Student: What is the target, and where does the binder sit?

Tutor: It is the integrase catalytic domain of TnsB, a transposition protein of Escherichia coli transposon Tn7. The site is mostly helical, with hydrophobic side chains bordered by polar ones. All structures and binding effects here are predicted, not measured.

Student: The target sequence is: QALGPGSRYEIDATIADIYLVDHHDRQKIIGRPTLYIVIDVFSRMITGFYIGFENPSYVVAMQAFVNACSDKTAICAQHDIEISSSDWPCVGLPDVLLADRGELMSHQVEALVSSFNVRVESAPPRRGDAKGIVESTFRTLQAEFKSFAPGIVEGSRIKSHGETDYRLDASLSVFEFTQIILRTILFRNNHLVMDKYDRDADFPTDLPSIPVQLWQWGM

The starting 72-residue minibinder is: MTRKEKQDLLLEALDRALDFVEQVPFESEDAAMDLILRVLRKYERELDRLGPEGARSVDAIIAEVYEEMQRE

In silico complex, binder last:
């Protein structure tokens, strides 16, 4: 199998740096959501996602995987975002699913995905000072909403006397947060030029290193 | 049916089974995954033997598997 788009997906999760509220009772803080993303290793396209409040688990990871393999027009429409299939063209199964963490691997997950002729592999975490593709992507996705969203968590900052508890500033529901994430994914997939993308000599000179275009060219 | 058509149907079945285990409490994640695996195996066998028009709906298979597990 060639190293092309759609052959190798990577999945991982993070707890987002934001507190969310209940959609129907905006004074009720639900907590910090877990964000899963699935990325095509070749094109760096974000192929799928899941947002919820469950702790990371194998079942939740499989929901992100199904999303990555499925048409995304319906889930976008459910969040008031109209797209065509060409705006997020990844549909179908990879050959390999890479998990960045060993705890996402289990015999049950392996049994499940083998029914689809998909192998589960551990990402090799031993390399060095470079963070994985997925971790880098989490950082940039979160940077997008951290500049404007209420309820942001600032890591390990020590609150001084007089500072407002950022949990009290929370006002976005999971619905609105999902809209932000979807718009960010769509922008990144369709418009982000990746300056550091390692291009082989065979790449056309007029092909920009934009995820969707790399995906379409390599398919 | 083609391999791709069967894979698409199995992926759709996985999606429905995942929705079910999200909405219904299970004793453990292993129990939830056990249901999903049983559903996919039963559905795949019916697809192979009876074709997509002869196989039961995924929801019917989910209900059967869940009831069986409750009695174990």
């Amino acid at each position: 199998q060639a190293l092309g788009p759609g052959s190798r997906y990577e999945i991982d999760a993070t707890i987002a740096d934001i507190y969310l509220v209940d959609h129907h009772d905006r004074q009720k803080i639900i907590g910090r959501p877990t964000l899963y993303i699935v990325i095509d290793v070749f094109s760096r396209m974000i192929t799928g996602f899941y947002i919820g409040f469950e702790n990371p688990s194998y079942v939740v990871a499989m929901q992100a995987f199904v999303n990555a393999c499925s048409d995304k027009t319906a889930i976008c429409a459910q969040h008031d975002i109209e797209i065509s299939s060409s705006d997020w063209p990844c549909v179908g199964l990879p050959d390999v699913l890479l998990a960045d963490r060993g705890e996402l691997m289990s015999h049950q997950v392996e049994a499940l995905v083998s029914s689809f002729n998909v192998r589960v592999e551990s990402a090799p975490p031993r390399r060095g000072d470079a963070k994985g593709i997925v971790e880098s992507t989490f950082r940039t996705l979160q940077a997008e909403f951290k500049s404007f969203a209420p309820g942001i968590v600032e890591g390990s900052r020590i609150k001084s006397h007089g500072e407002t508890d950022y949990r009290l500033d929370a006002s976005l529901s999971v619905f609105e947060f999902t809209q932000i994430i979807l718009r960010t994914i769509l922008f990144r997939n369709n418009h982000l030029v990746m300056d550091k993308y390692d291009r082989d000599a065979d790449f056309p000179t007029d092909l920009p290193s934009i995820p969707v275009q790399l995906w379409q060219w390599g398919m | 049916m083609t391999r791709k058509e069967k894979q698409d149907l199995l992926l759709e079945a996985l999606d429905r089974a995942l929705d079910f285990v999200e909405q219904v409490p299970f004793e453990s994640e292993d129990a939830a995954m056990d249901l999903i695996l049983r559903v996919l195996r039963k559905y795949e066998r019916e697809l192979d033997r009876l074709g997509p028009e002869g196989a039961r709906s995924v929801d019917a298979i989910i209900a059967e598997v869940y009831e069986e597990m409750q009695r174990e």

What comes of mutating the binder's D to S at position 30 and L to V at position 40?

Tutor: A predicted gain, making this the running best. S30 keeps the backbone hydrogen bond to target Q108 and adds a side-chain one. V40, like leucine, touches target L112 and F116. Either mutation could be responsible.

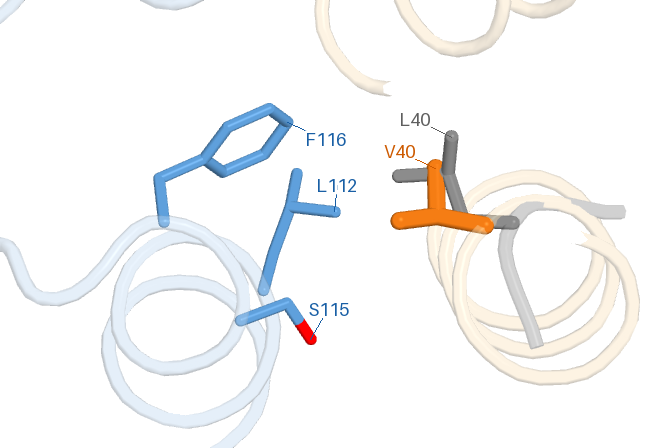
L to V at position 40, with the old side chain gray, the new orange, and target L112, S115 and F116 blue. Here and below, any dashes link polar atoms that lie close in one sampled model; some don't hold up in repeat predictions, and the text doesn't count them.

Student: And S to D at position 30, A to E at 31, M to I at 33 and R to E at 49?

Tutor: Computed binding goes down. D30 trades the side-chain hydrogen bond to target Q108 for one to Y58, and the shorter, branched I33 misses target V109. Positions 31 and 49 make no lasting contact.

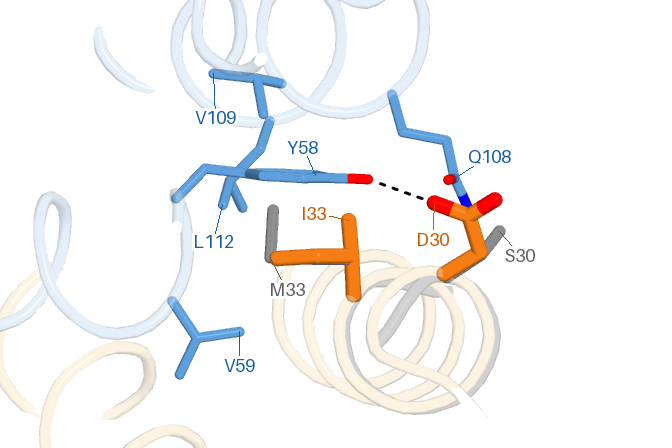
M to I at position 33 and S to D at 30, with target Y58, Q108 and V109.

Student: What about L to Y at position 14 with S to D at 30?

Tutor: A large predicted loss, with no reliable placement of the binder. L14 nestles against target V66, L112 and F116, where a bulkier, hydroxyl-bearing ring may not fit.

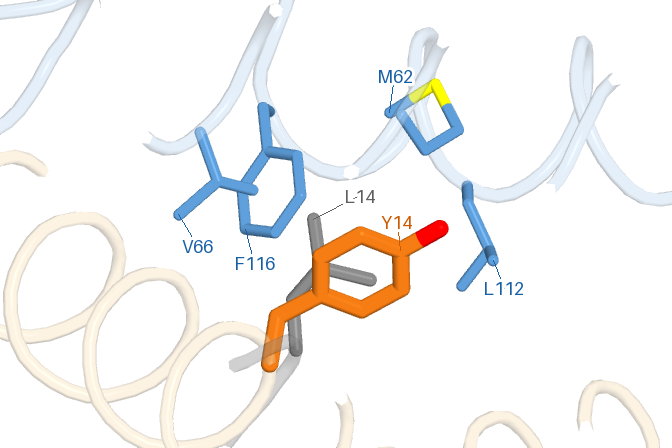
L to Y at position 14, with target V66, L112 and F116.

Student: V to L at position 40 and A to Q at 63?

Tutor: That design underperforms in silico. L40 keeps target F116 but loses L112, while binder L11 loses target V66 and C69. Binder position 63 stays off the interface.

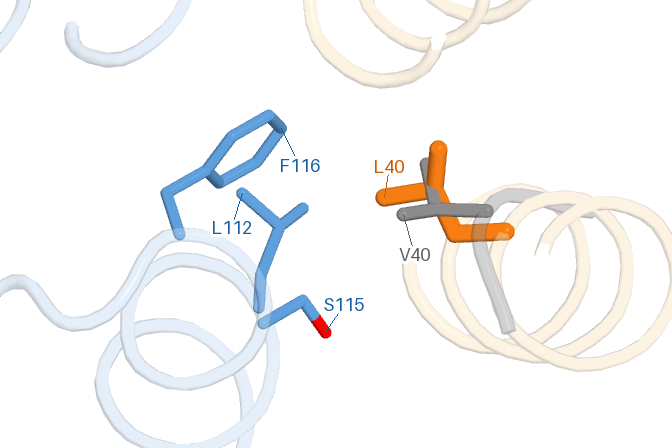
V to L at position 40, with target L112 and F116.

Student: How about E to M at position 22, E to P at 27, A to K at 32 and V to P at 58?

Tutor: It comes out slightly ahead in the prediction, and all four carry forward. M22 gives up a hydrogen bond to target Q63 to lie against E54 and V59, possibly easing repulsion between glutamates. K32 rests on target V59, which alanine only grazes. Neither proline engages the target.

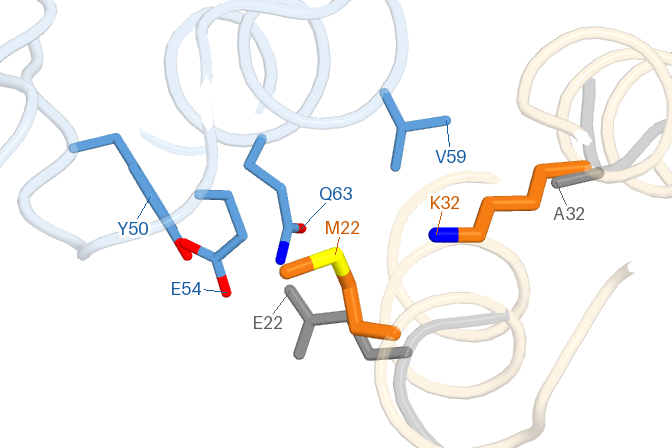
E to M at position 22 and A to K at 32, with target E54, V59 and Q63.

Student: D to Q at position 19 with M to I at 22?

Tutor: The modelled interface deteriorates sharply. Position 19 loses its faint touch on target Q63, and I22 meets target V59 and Q63 rather than E54 and V59. These shifts hardly explain so large a drop.

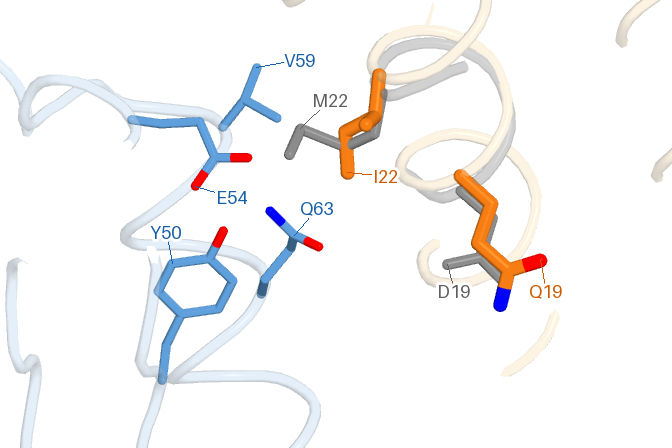
M to I at position 22 and D to Q at 19, with target E54, V59 and Q63.

Student: M to E at position 22 and V to L at 40?

Tutor: A predicted loss. E22 regains its hydrogen bond to target Q63 but puts negative charge beside target E54, and L40 loses target L112.

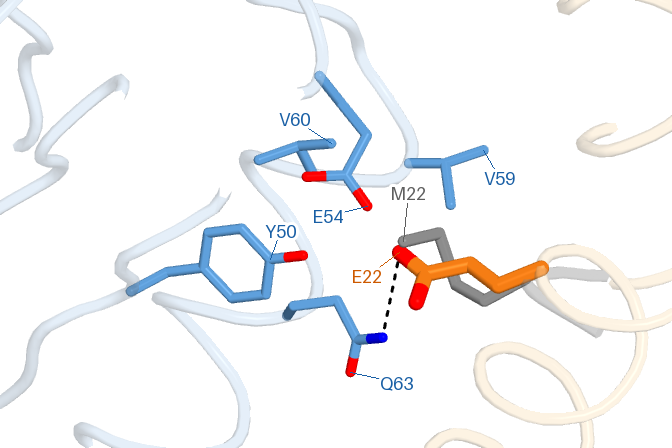
M to E at position 22, with target E54 and Q63.

Student: What follows from L to I at position 11 and E to Y at 29?

Tutor: Computed binding falls steeply, leaving no trustworthy bound structure. In the running best, L11 touches target C69, L93 and F116, while E29 hydrogen-bonds to target S57 and the backbone of Y58 and V59. Tyrosine probably cannot mimic that carboxylate, though either mutation could be responsible.

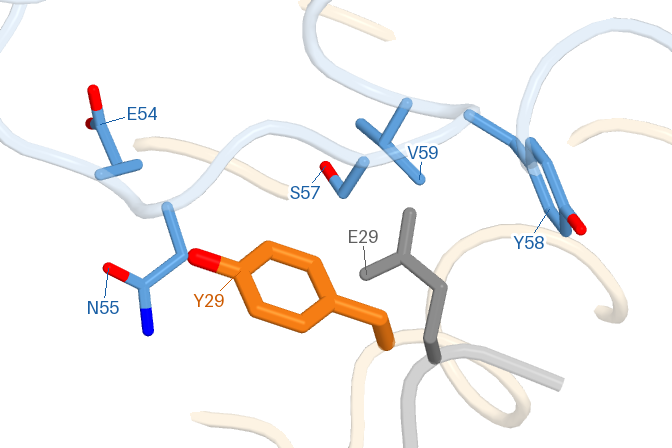
E to Y at position 29, with target S57, Y58 and V59.

Student: A to E at position 31, L to I at 37, V to L at 40 and R to E at 49?

Tutor: This comes out behind in the prediction. I37 exchanges target A111 for Q108, L40 loses target L112, and binder E29 loses its hydrogen bonds to the target backbone. Neither new glutamate makes lasting contact.

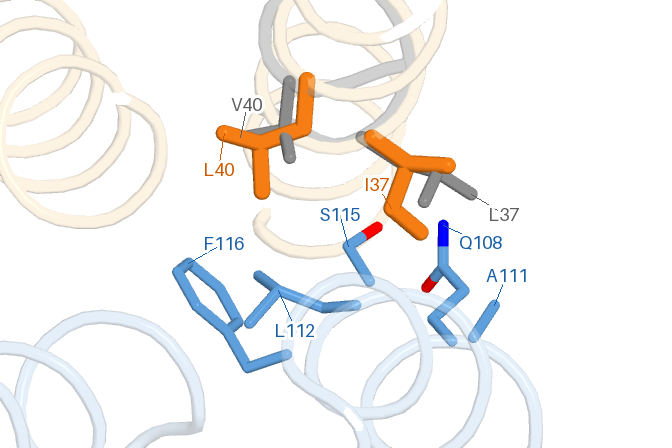
L to I at position 37 and V to L at 40, with target Q108, A111, L112 and F116.

Student: L to I at position 37 with L to R at 50?

Tutor: The modelled interface improves, giving a new running best. I37 again touches target Q108 and L112, while R50 is off the interface. Binder E29 loses the same backbone bonds, so the contacts don't clearly explain the gain.

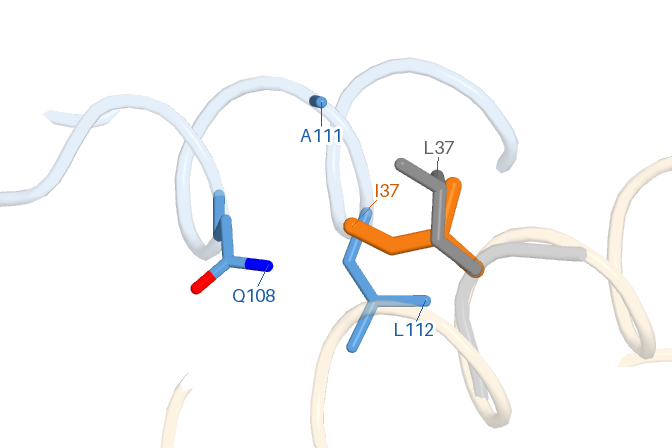
L to I at position 37, with target Q108, A111 and L112.

Student: L to Y at position 14 and D to Y at 15?

Tutor: It underperforms badly in silico, and the binder's placement is uncertain. L14 and D15 both lean on target V66, so two rings may crowd that spot. Both designs with Y14 fall far behind, but neither isolates it.

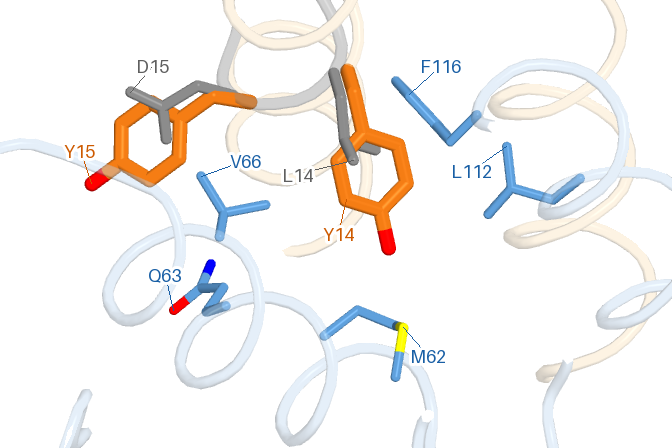
L to Y at position 14 and D to Y at 15, with target V66, L112 and F116.

Student: How do V to K at position 21 and S to Y at 30 fare?

Tutor: Computed binding goes down. K21 adds a hydrogen bond to target Q63, but Y30 lies against target Q108 without serine's side-chain bond, and binder M22 loses target E54 and V59.

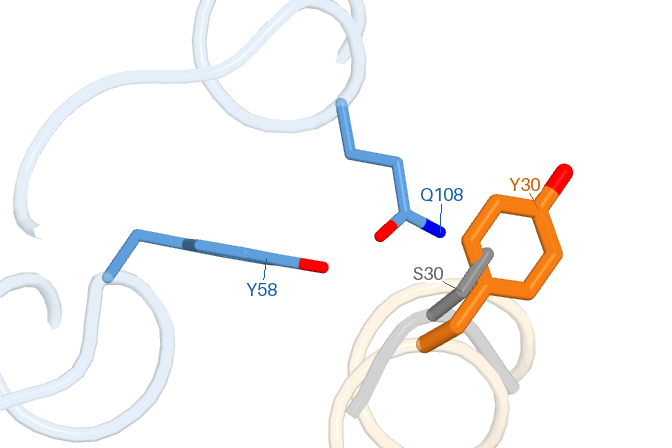
S to Y at position 30, with target Y58 and Q108.

Student: Q to W at position 7, D to W at 15, M to L at 22 and M to F at 33?

Tutor: A large predicted loss, with no dependable complex to inspect. Flexible M33 fits among target Y58, V59, Q108 and V109, where a rigid ring might clash, but any of the four could contribute.

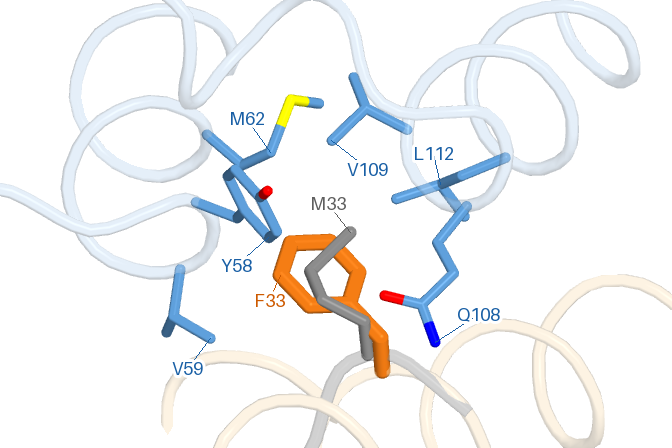
M to F at position 33, with target Y58, V59, Q108 and V109.

Student: K to M at position 32 and V to L at 40?

Tutor: The modelled interface deteriorates. Both positions keep their partners, and binder E29 switches its hydrogen bond from target S57 to the backbone of Y58. The cause is unclear.

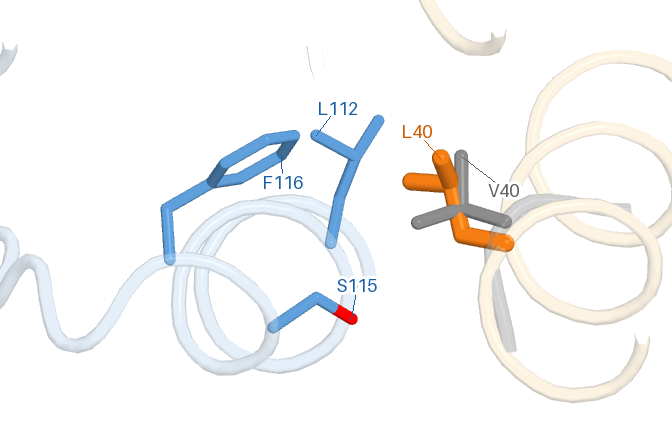
V to L at position 40, with target L112 and F116.

Student: And I to A at position 36 with P to V at 58?

Tutor: Computed binding is about level, so the running best stays. Even alanine reaches target L112, suggesting that position 36 needs little bulk. Binder position 58 remains off the interface.

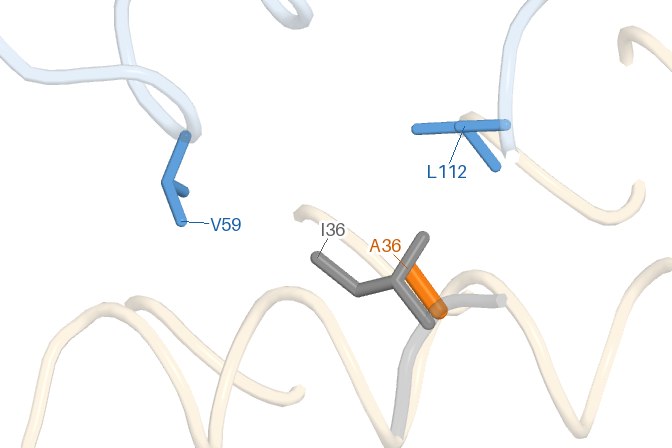
I to A at position 36, with target V59 and L112.

Student: R to L at position 50 and Q to R at 70?

Tutor: Essentially a tie in the prediction, and neither is kept. Neither position holds a target contact. Since R50 seems dispensable, I37 is the likelier source of their earlier joint gain.

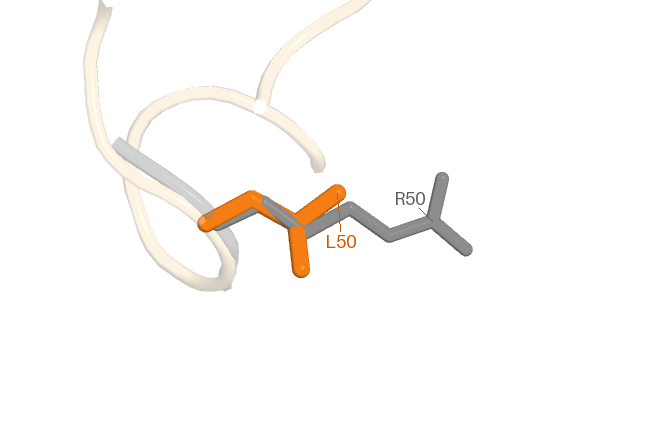
R to L at position 50, with no target residue near enough to draw.

Student: P to D at position 27 and V to L at 40?

Tutor: Little changes in silico, and the running best stands. D27 makes no lasting contact, and L40 keeps target L112 and F116. Leucine can evidently be tolerated here, so it cannot simply be blamed for the earlier losses.

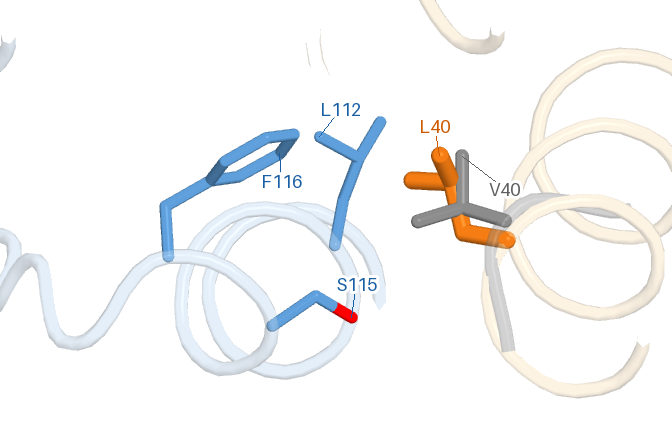
V to L at position 40, with target L112, S115 and F116.

Student: Which design is best overall?

Tutor: The one carrying M22, P27, S30, K32, I37, V40, R50 and P58. It comes out far ahead of the start in the prediction, with a confidently modelled interface. Its sequence is: MTRKEKQDLLLEALDRALDFVMQVPFPSESAKMDLIIRVVRKYERELDRRGPEGARSPDAIIAEVYEEMQRE

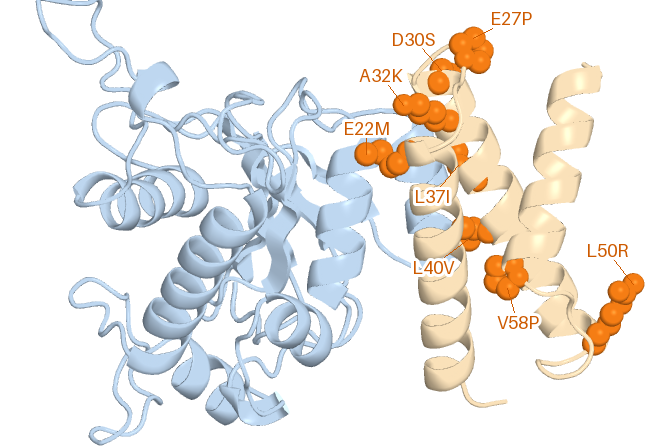
The final complex, with the target pale blue, the binder pale orange and the mutated side chains as orange spheres.

Student: What does this target want from a binder?

Tutor: The predictions favor two helices presenting mostly aliphatic side chains. On the first, L10, L11, L14 and L18 cover the target surface around M62, V66, L93 and F116, while V21 and M22 meet target V59. On the second, flexible M33 reaches target Y58 and V109, and I37 and compact V40 rest on target L112. For polar contacts, they favor glutamate at 29 for target S57 and a small hydroxyl at 30 for target Q108.

They disfavor negative charge near target E54 and aromatic replacements, especially at binder position 14 and possibly at 15, 29, 30 and 33. Each of these preferences is inferred from mutations made in combination.